Engineer: The target is a DRBM domain-containing protein from Aspergillus, and the chain shown may be one domain of it. The site is awkward: proline-rich loops beside a short strand carrying leucine and phenylalanine, with lysine and arginine nearby. Prolines offer greasy surface but no charge to pair with, so a binder needs both shape and well-placed polar groups. What does a nanobody need here? The two chains are these.

Target sequence: MAAAYSPQASKWQDKLNEYCTQAKIAPPVYNFFTDRRGGRTAWSTSVTIQSPTSLYPLKFNARYFYDGTNNAQEDAAEVALGKLPPLRQA

Starting nanobody: QVQLQESGGGLVQAGGSLRLSCAASGRTFSNYAMGWFRQAPGKEREFVAAIDWFFGSTKYVDSVKGRFTISRDNSKNTVYLEMNSLKPEDTAVYYCGALLGLGGRITRSEDYDYWGQGTQVTVSS

Predicted starting complex, target first:
């Protein structure tokens, strides 16, 4: 039995999806990268946000390589939310 | 809430230069796309220049390209419009606007959240 580090697997992805929905922009798009060590594949990703307010797509990289794509997506989403501006207040 | 104050307008002869400033107060300035618009008497407010918040990329209306430069200084919470080679048709009240979020278009005045009171630029022939 191994205790894996297991953050809330969809928390940040769900928040980023909601952010994009409330901002009335397209959903986030994830592109993945791999690194192979000792017969294991590690994953990282870049999440892209398309916004009419920005002249270029906004890209945010996960900070690390992970054992699975979901953990990479969670990390990239957290990075994006930490850098995106607050939504308009009602 | 953001408050915007323009300054630097005035009377100038054709071919002259002015630098407009727009000081922002309130929330963190770096979270806003910023734009300059102008309105001549009897006309609608028209887009002049904008600068996005993430990359600092700029867009200009064709009639001012090569003559006007928008820039921002986040340490001073200020956006600038450097206007060179001024023409009588540049005469207008110039307004600074701030756009929060990612859903608005930086060239559309209707999408901006906050506006300054304006500064008059008059270019005599």

Analyst: Residues are numbered sequentially along each chain, not by an antibody scheme. Structures and outcomes alike come from computation, and nothing here has been tested at the bench. The starting design has no reliable predicted pose, so its contacts can't be read. I call the best design so far the template, and each variant is compared with it.

Engineer: Start in CDR3, the third binding loop. What does leucine 102 to lysine do, trading a greasy side chain for a charged one?

Analyst: The mutation is predicted to destabilize the complex, so the template stays as it is. Neither version settles into a trustworthy pose, so the contacts can't explain the loss.

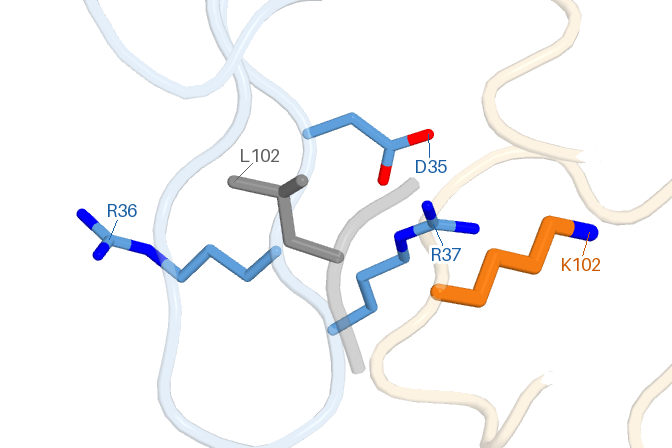
Leucine 102 to lysine, with the old binder laid onto the new pose: old side chain gray, new one orange, and target residues Asp35, Arg36 and Arg37 blue. Here and below, any dashes link polar atoms that lie close in one sampled model; the description keeps to bonds found in a majority of the models.

Engineer: The next variant carries three mutations: aspartate 52 to asparagine in CDR2, plus leucine 100 to isoleucine and aspartate 111 to glutamate in CDR3. One removes a charge; the other two are conservative.

Analyst: It underperforms the template in silico and is dropped. Again there is no dependable pose on either side, so nothing shows which mutation matters or why.

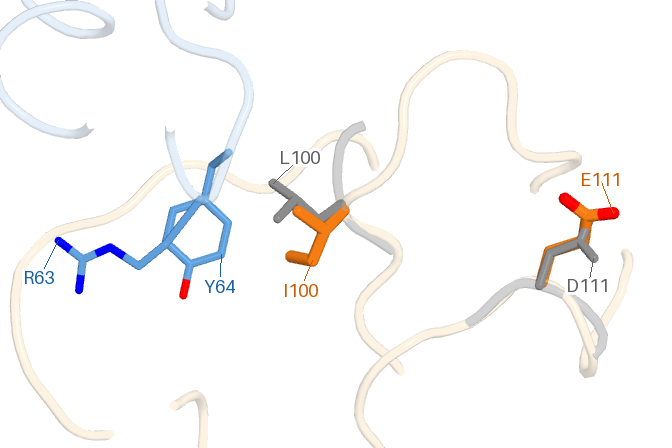
Leucine 100 to isoleucine and aspartate 111 to glutamate, with the old binder laid onto the new pose, near target residues Arg63 and Tyr64.

Engineer: Now a single mutation, leucine 100 to tyrosine in CDR3. It adds an aromatic ring and a hydroxyl.

Analyst: This one is predicted to boost binding by a large margin, and it becomes the template. A confident pose now appears. Tyr100 lies against the target's Pro86 and Arg88, its side chain hydrogen-bonds to the backbone of Pro86, and its own backbone hydrogen-bonds to Arg88. A plausible reason is that tyrosine offers both a broad ring for proline and a polar group for the backbone, where leucine offers only grease.

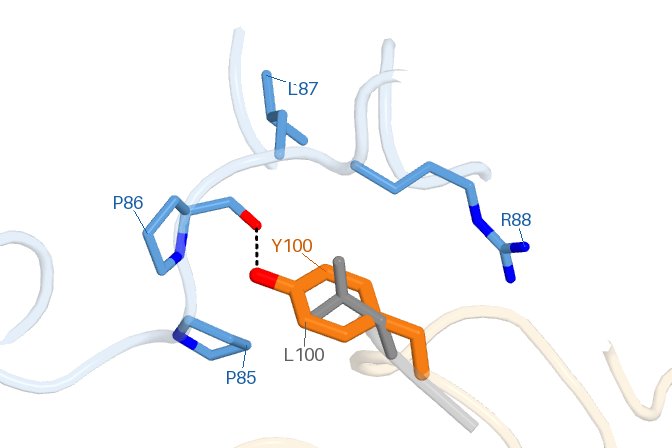
Leucine 100 to tyrosine, with target residues Pro85, Pro86, Leu87 and Arg88.

Engineer: Next come phenylalanine 54 to glutamine in CDR2, with glycine 101 to leucine and glycine 104 to alanine in CDR3.

Analyst: Together they are predicted to destabilize the complex severely, and the template stands. In it, Phe54 rests on the target's Leu58 and Phe60, Gly101 makes only slight contact with Thr53 and Pro85, and Gly104 hydrogen-bonds through its backbone to Thr53. The variant has no confident pose in which to look for replacements. Polar glutamine is probably a poor match for the Leu58 and Phe60 patch, but the three mutations can't be separated.

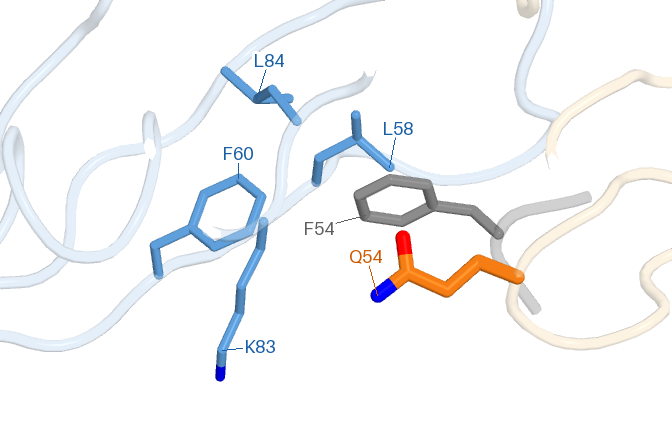
Phenylalanine 54 to glutamine, with the variant laid onto the earlier design's pose, near target residues Leu58, Phe60, Lys83 and Leu84.

Engineer: What of aspartate 52 to glutamate and tryptophan 53 to proline in CDR2, combined with arginine 105 to lysine in CDR3?

Analyst: Binding is predicted to diminish, so none of the three is kept. Glu52 does well by itself: it touches Ser54, and its side chain hydrogen-bonds to the backbone of Leu55, where Asp52 had only faint contacts. But Trp53 had covered the target's Pro85, and Pro53 merely grazes Thr53. Lys105 also loses most of Arg105's contact with Pro52. Nearby, Phe54 gains Lys83 and Leu84, while Phe55 leaves Tyr56 and Leu99 leaves Thr53. The loss of tryptophan's large aromatic surface is a likely contributor, though not an isolated one.

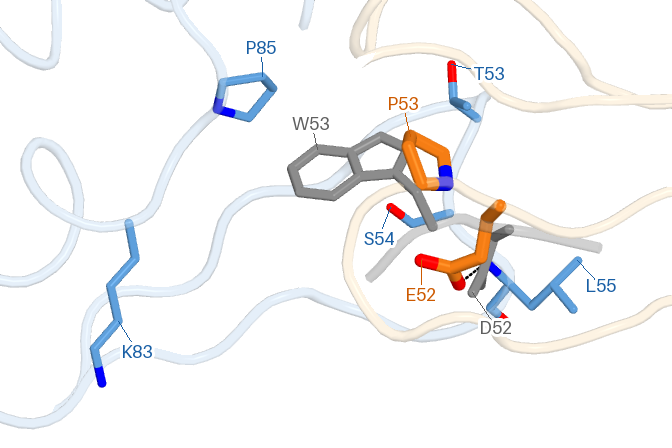
Aspartate 52 to glutamate and tryptophan 53 to proline, with target residues Thr53, Ser54, Leu55, Lys83 and Pro85.

Engineer: Two small changes follow: serine 57 to alanine in CDR2 and leucine 102 to isoleucine in CDR3.

Analyst: The pair outperforms the template in silico and replaces it. Ala57 keeps Ser57's contacts with Leu55 and Tyr56. Ile102 stays among Tyr19, Ile25, Ser51 and Pro85, exchanging Leu58 for Leu84, and its backbone still hydrogen-bonds to Ser51 and Thr53. Elsewhere, Asp52 now touches Ser54, and Ile106 trades its contact with Leu55 for a backbone-to-backbone hydrogen bond with Pro52. These shifts are too small to explain the gain firmly or to assign it to either mutation.

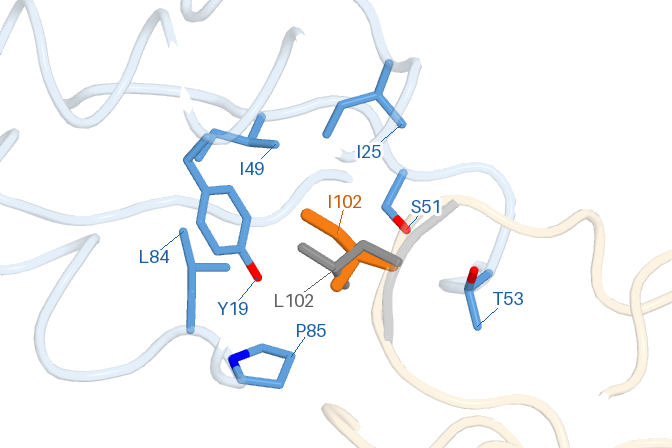
Leucine 102 to isoleucine, with target residues Tyr19, Ile25, Ile49, Ser51, Thr53, Leu84 and Pro85.

Engineer: Back to CDR2 for phenylalanine 54 to methionine alone. The side chain stays greasy but loses its ring.

Analyst: Methionine is predicted to weaken binding, and phenylalanine stays. Met54 still reaches the target's Leu58 but no longer Phe60. Asp52 also loses Ser54, and Ile102 loses Ser51. Because this is a single mutation, the loss belongs to position 54; the missing aromatic ring is the likely reason.

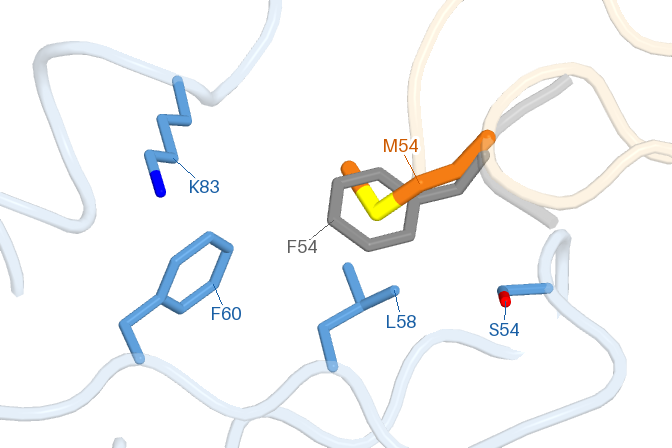
Phenylalanine 54 to methionine, with target residues Ser54, Leu58, Phe60 and Lys83.

Engineer: CDR1 hasn't been touched yet. How does asparagine 31 to proline fare with tyrosine 32 to histidine?

Analyst: Badly: the pair is predicted to destabilize the complex by a wide margin, and it goes no further. Asn31 had sat against the target's Pro85, while Pro31 has no lasting contact. His32 does take up Pro85, where Tyr32 had only skimmed Arg88. However, Trp53 loses Pro85, and Tyr100 loses both its packing on Pro86 and its hydrogen bond to that residue's backbone. Ile106 regains Leu55, which evidently doesn't compensate. Changes in CDR1 seem to disturb contacts made by the other loops, but which mutation is responsible stays open.

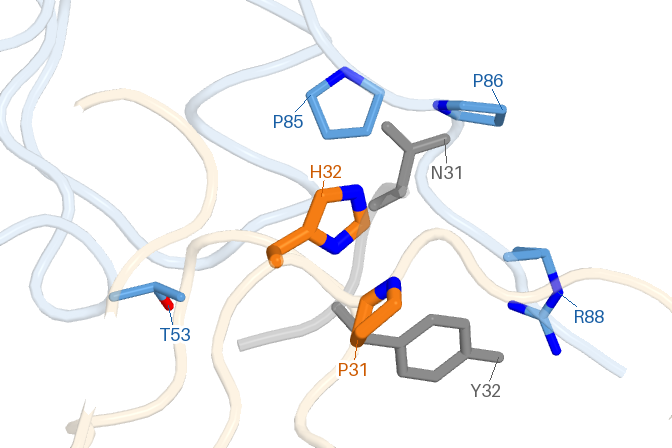
Tyrosine 32 to histidine and asparagine 31 to proline, with target residues Thr53, Pro85, Pro86 and Arg88.

Engineer: Three CDR3 mutations come next: leucine 99 to phenylalanine, glycine 103 to arginine and glycine 104 to arginine. Two tiny residues become large, charged ones.

Analyst: The variant falls far behind the template in silico and is set aside. The binder is modelled in a different pose. Arg103 lies on the target's Tyr64, and Arg104 forms a salt bridge with Asp35 but also crowds Arg37, which carries the same charge. Phe99 holds nothing steadily, whereas Leu99 had touched Thr53. The backbone hydrogen bonds from Gly103 and Gly104 to Thr53 are gone. Two bulky arginines probably can't fit where the glycines sat, and one new salt bridge doesn't make up for the old interface.

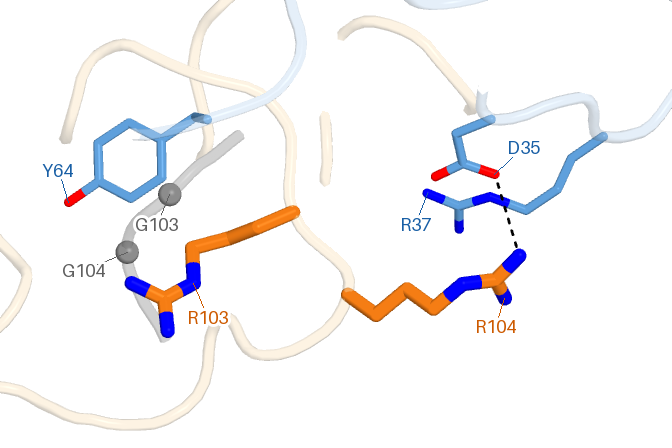
Glycine 103 to arginine and glycine 104 to arginine, with the old binder laid onto the new pose, near target residues Asp35, Arg37 and Tyr64.

Engineer: Consider phenylalanine 55 to histidine in CDR2, with isoleucine 102 back to leucine and glycine 103 to alanine in CDR3.

Analyst: This combination is predicted to stabilize the complex, and it becomes the template. His55 keeps Tyr56 and gives up Leu58, but its side chain gains a hydrogen bond to the backbone of Pro57. Leu102 keeps Tyr19, Ile25, Ser51 and Pro85 along with its backbone hydrogen bonds, losing only Leu84, which Trp53 picks up. Ala103 preserves the backbone hydrogen bond to Thr53, and Gly101 adds another. Ile106 returns to Leu55 but drops its hydrogen bond to Pro52; Leu99 loses Thr53, and Arg105 loses Pro52. Histidine's added polar contact may help, though the gain belongs to the set.

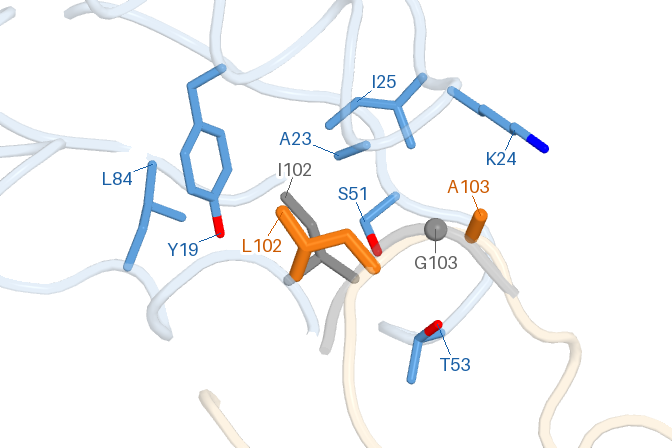
Isoleucine 102 to leucine and glycine 103 to alanine, with target residues Tyr19, Ala23, Lys24, Ile25, Ser51, Thr53 and Leu84.

Engineer: What happens with histidine 55 to tryptophan in CDR2, alongside alanine 103 to asparagine and glycine 104 to threonine in CDR3?

Analyst: A steep drop in binding is predicted, so the template holds. At stake are His55's contact with Tyr56, its hydrogen bond to Pro57's backbone, and the backbone hydrogen bonds from Ala103 and Gly104 to Thr53. The variant has no confident pose to show what survives. Added bulk at all three positions is a reasonable suspect, but no single mutation can be blamed.

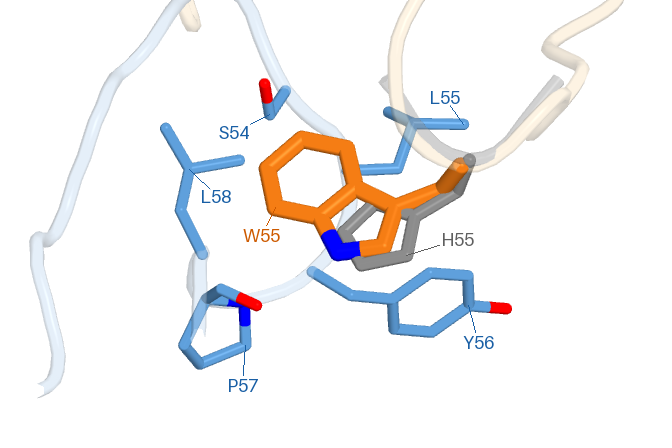
Histidine 55 to tryptophan, with the variant laid onto the earlier design's pose, near target residues Ser54, Leu55, Tyr56, Pro57 and Leu58.

Engineer: Then phenylalanine 54 to tyrosine in CDR2, with glycine 101 to asparagine and alanine 103 to leucine in CDR3. The tyrosine keeps the ring and adds only a hydroxyl.

Analyst: The three together are predicted to diminish binding drastically, and they are discarded. Phe54 sits on Leu58 and Phe60, while Gly101 and Ala103 each hydrogen-bond to Thr53 through their backbones. No dependable pose remains for the variant. Larger side chains at 101 and 103 may disturb that stretch of backbone, but tyrosine's own effect can't be extracted.

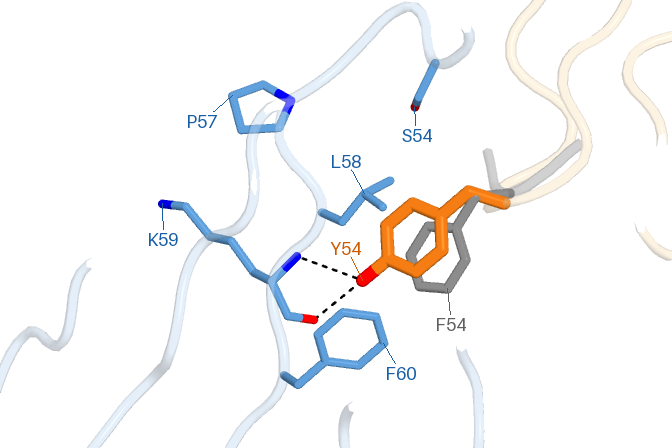
Phenylalanine 54 to tyrosine, with target residues Ser54, Pro57, Leu58, Lys59 and Phe60.

Engineer: Tyrosine 100 to leucine, on its own, puts the original residue back into a much-changed loop.

Analyst: Leucine underperforms in silico, so tyrosine remains. Tyr100 covers the target's Pro85, Pro86 and Arg88 and hydrogen-bonds to the backbone of Pro86; Leu100 only brushes Pro86 and Arg88. Leu102 gains Ala23, which isn't enough. The loss is plain rather than large, but it agrees with the earlier swap in the other direction: a ring with a hydroxyl appears to suit this spot better than a smaller, purely greasy side chain.

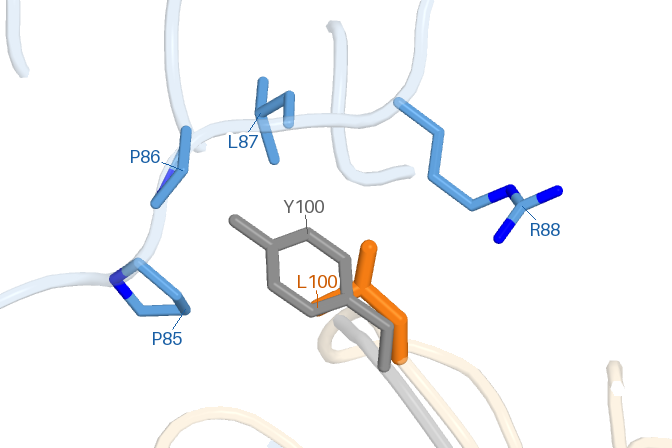
Tyrosine 100 to leucine, with target residues Pro85, Pro86, Leu87 and Arg88.

Engineer: Next, phenylalanine 54 to leucine in CDR2 with leucine 102 to glutamate in CDR3.

Analyst: The pair is predicted to destabilize the complex heavily and isn't carried forward. Phe54 gives up its place on Leu58 and Phe60, and Leu102 its place among Tyr19, Ile25, Ser51 and Pro85, with no confident pose to replace either. A negative charge is probably unwelcome in the largely greasy surroundings of position 102, though the change at 54 may share the blame.

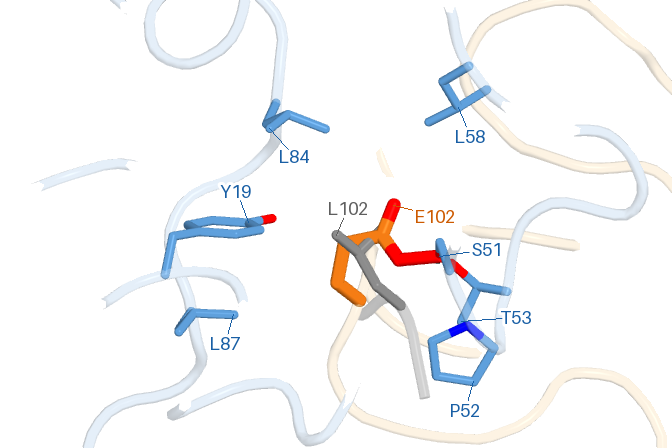
Leucine 102 to glutamate, with target residues Tyr19, Ser51, Pro52, Thr53, Leu58, Leu84 and Leu87.

Engineer: Three trims now: asparagine 31 to alanine and alanine 33 to glycine in CDR1, and aspartate 52 to serine in CDR2.

Analyst: Trimming costs a great deal in the predictions, and the template is unchanged. Asn31 rests on Pro85, Ala33 makes slight contact with Thr53, and Asp52 touches Ser54 while its side chain hydrogen-bonds to the backbone of Leu55. The variant has no reliable pose. Smaller side chains likely leave less to hold with, but the shares can't be divided.

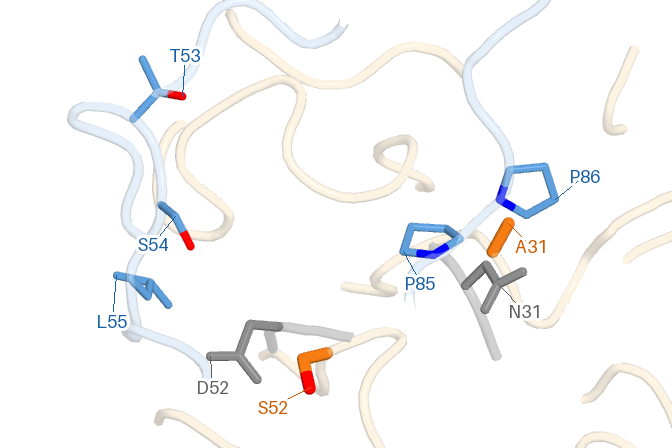
Aspartate 52 to serine and asparagine 31 to alanine, with target residues Thr53, Ser54, Leu55, Pro85 and Pro86.

Engineer: And tryptophan 53 to tyrosine in CDR2, with leucine 102 to phenylalanine and alanine 103 to serine in CDR3?

Analyst: This variant trails the template by a wide margin in silico and is rejected. Trp53 covers Leu84 and Pro85, Leu102 fills its place beside Tyr19, Ile25, Ser51 and Pro85, and Ala103 hydrogen-bonds through its backbone to Thr53. Once more, no confident pose survives. Phenylalanine may be too large for the space leucine occupies, but that remains a guess within a set of three.

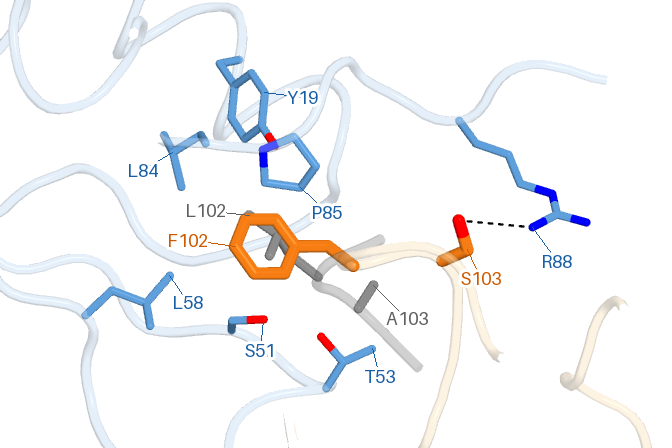
Leucine 102 to phenylalanine and alanine 103 to serine, with target residues Tyr19, Ser51, Thr53, Leu58, Leu84, Pro85 and Arg88.

Engineer: So which design finishes best, and how does it differ from the start?

Analyst: The best is the variant that brought in His55, Leu102 and Ala103, built on the earlier Tyr100 and Ala57. Leucine 102 ends as it began, so four positions differ from the start: 55, 57, 100 and 103. Its binding is predicted to be far better than the starting design's, with a confident modelled interface.

Final design: QVQLQESGGGLVQAGGSLRLSCAASGRTFSNYAMGWFRQAPGKEREFVAAIDWFHGATKYVDSVKGRFTISRDNSKNTVYLEMNSLKPEDTAVYYCGALYGLAGRITRSEDYDYWGQGTQVTVSS

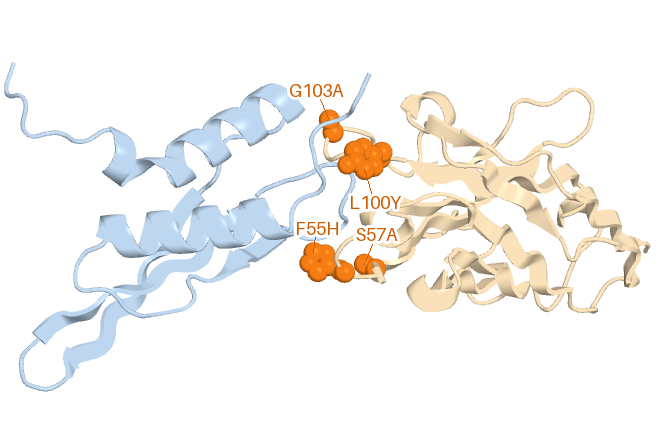
The whole final complex, with the target pale blue, the binder pale orange, and the side chains that differ from the start shown as orange spheres.

Engineer: What, then, does this target want from a binder?

Analyst: The predictions favor tyrosine at 100, against Pro85, Pro86 and Arg88; both single swaps between leucine and tyrosine agree on that. They favor phenylalanine at 54, over Leu58 and Phe60. Methionine alone is worse there, while glutamine, tyrosine and leucine fail only in company. Position 102 wants a mid-sized greasy side chain: leucine and isoleucine both serve, lysine alone does worse, and glutamate and phenylalanine appear in losing sets.

Engineer: And the rest of the interface?

Analyst: There the evidence is less direct. Trp53 covers Leu84 and Pro85, Asn31 also meets Pro85, and Asp52 reaches the backbone of Leu55; every set that replaces one of them loses. His55 offers a ring and a polar contact near Tyr56 and Pro57, and Ala57 sits compactly on Leu55 and Tyr56. Around Thr53, the predictions favor keeping Gly101 and Gly104, with nothing larger than alanine at 103, so that the loop's backbone can hydrogen-bond. The things to avoid are charge at 102, bulk at 101, 103 and 104, and trading away the aromatic surface at 54 and 100.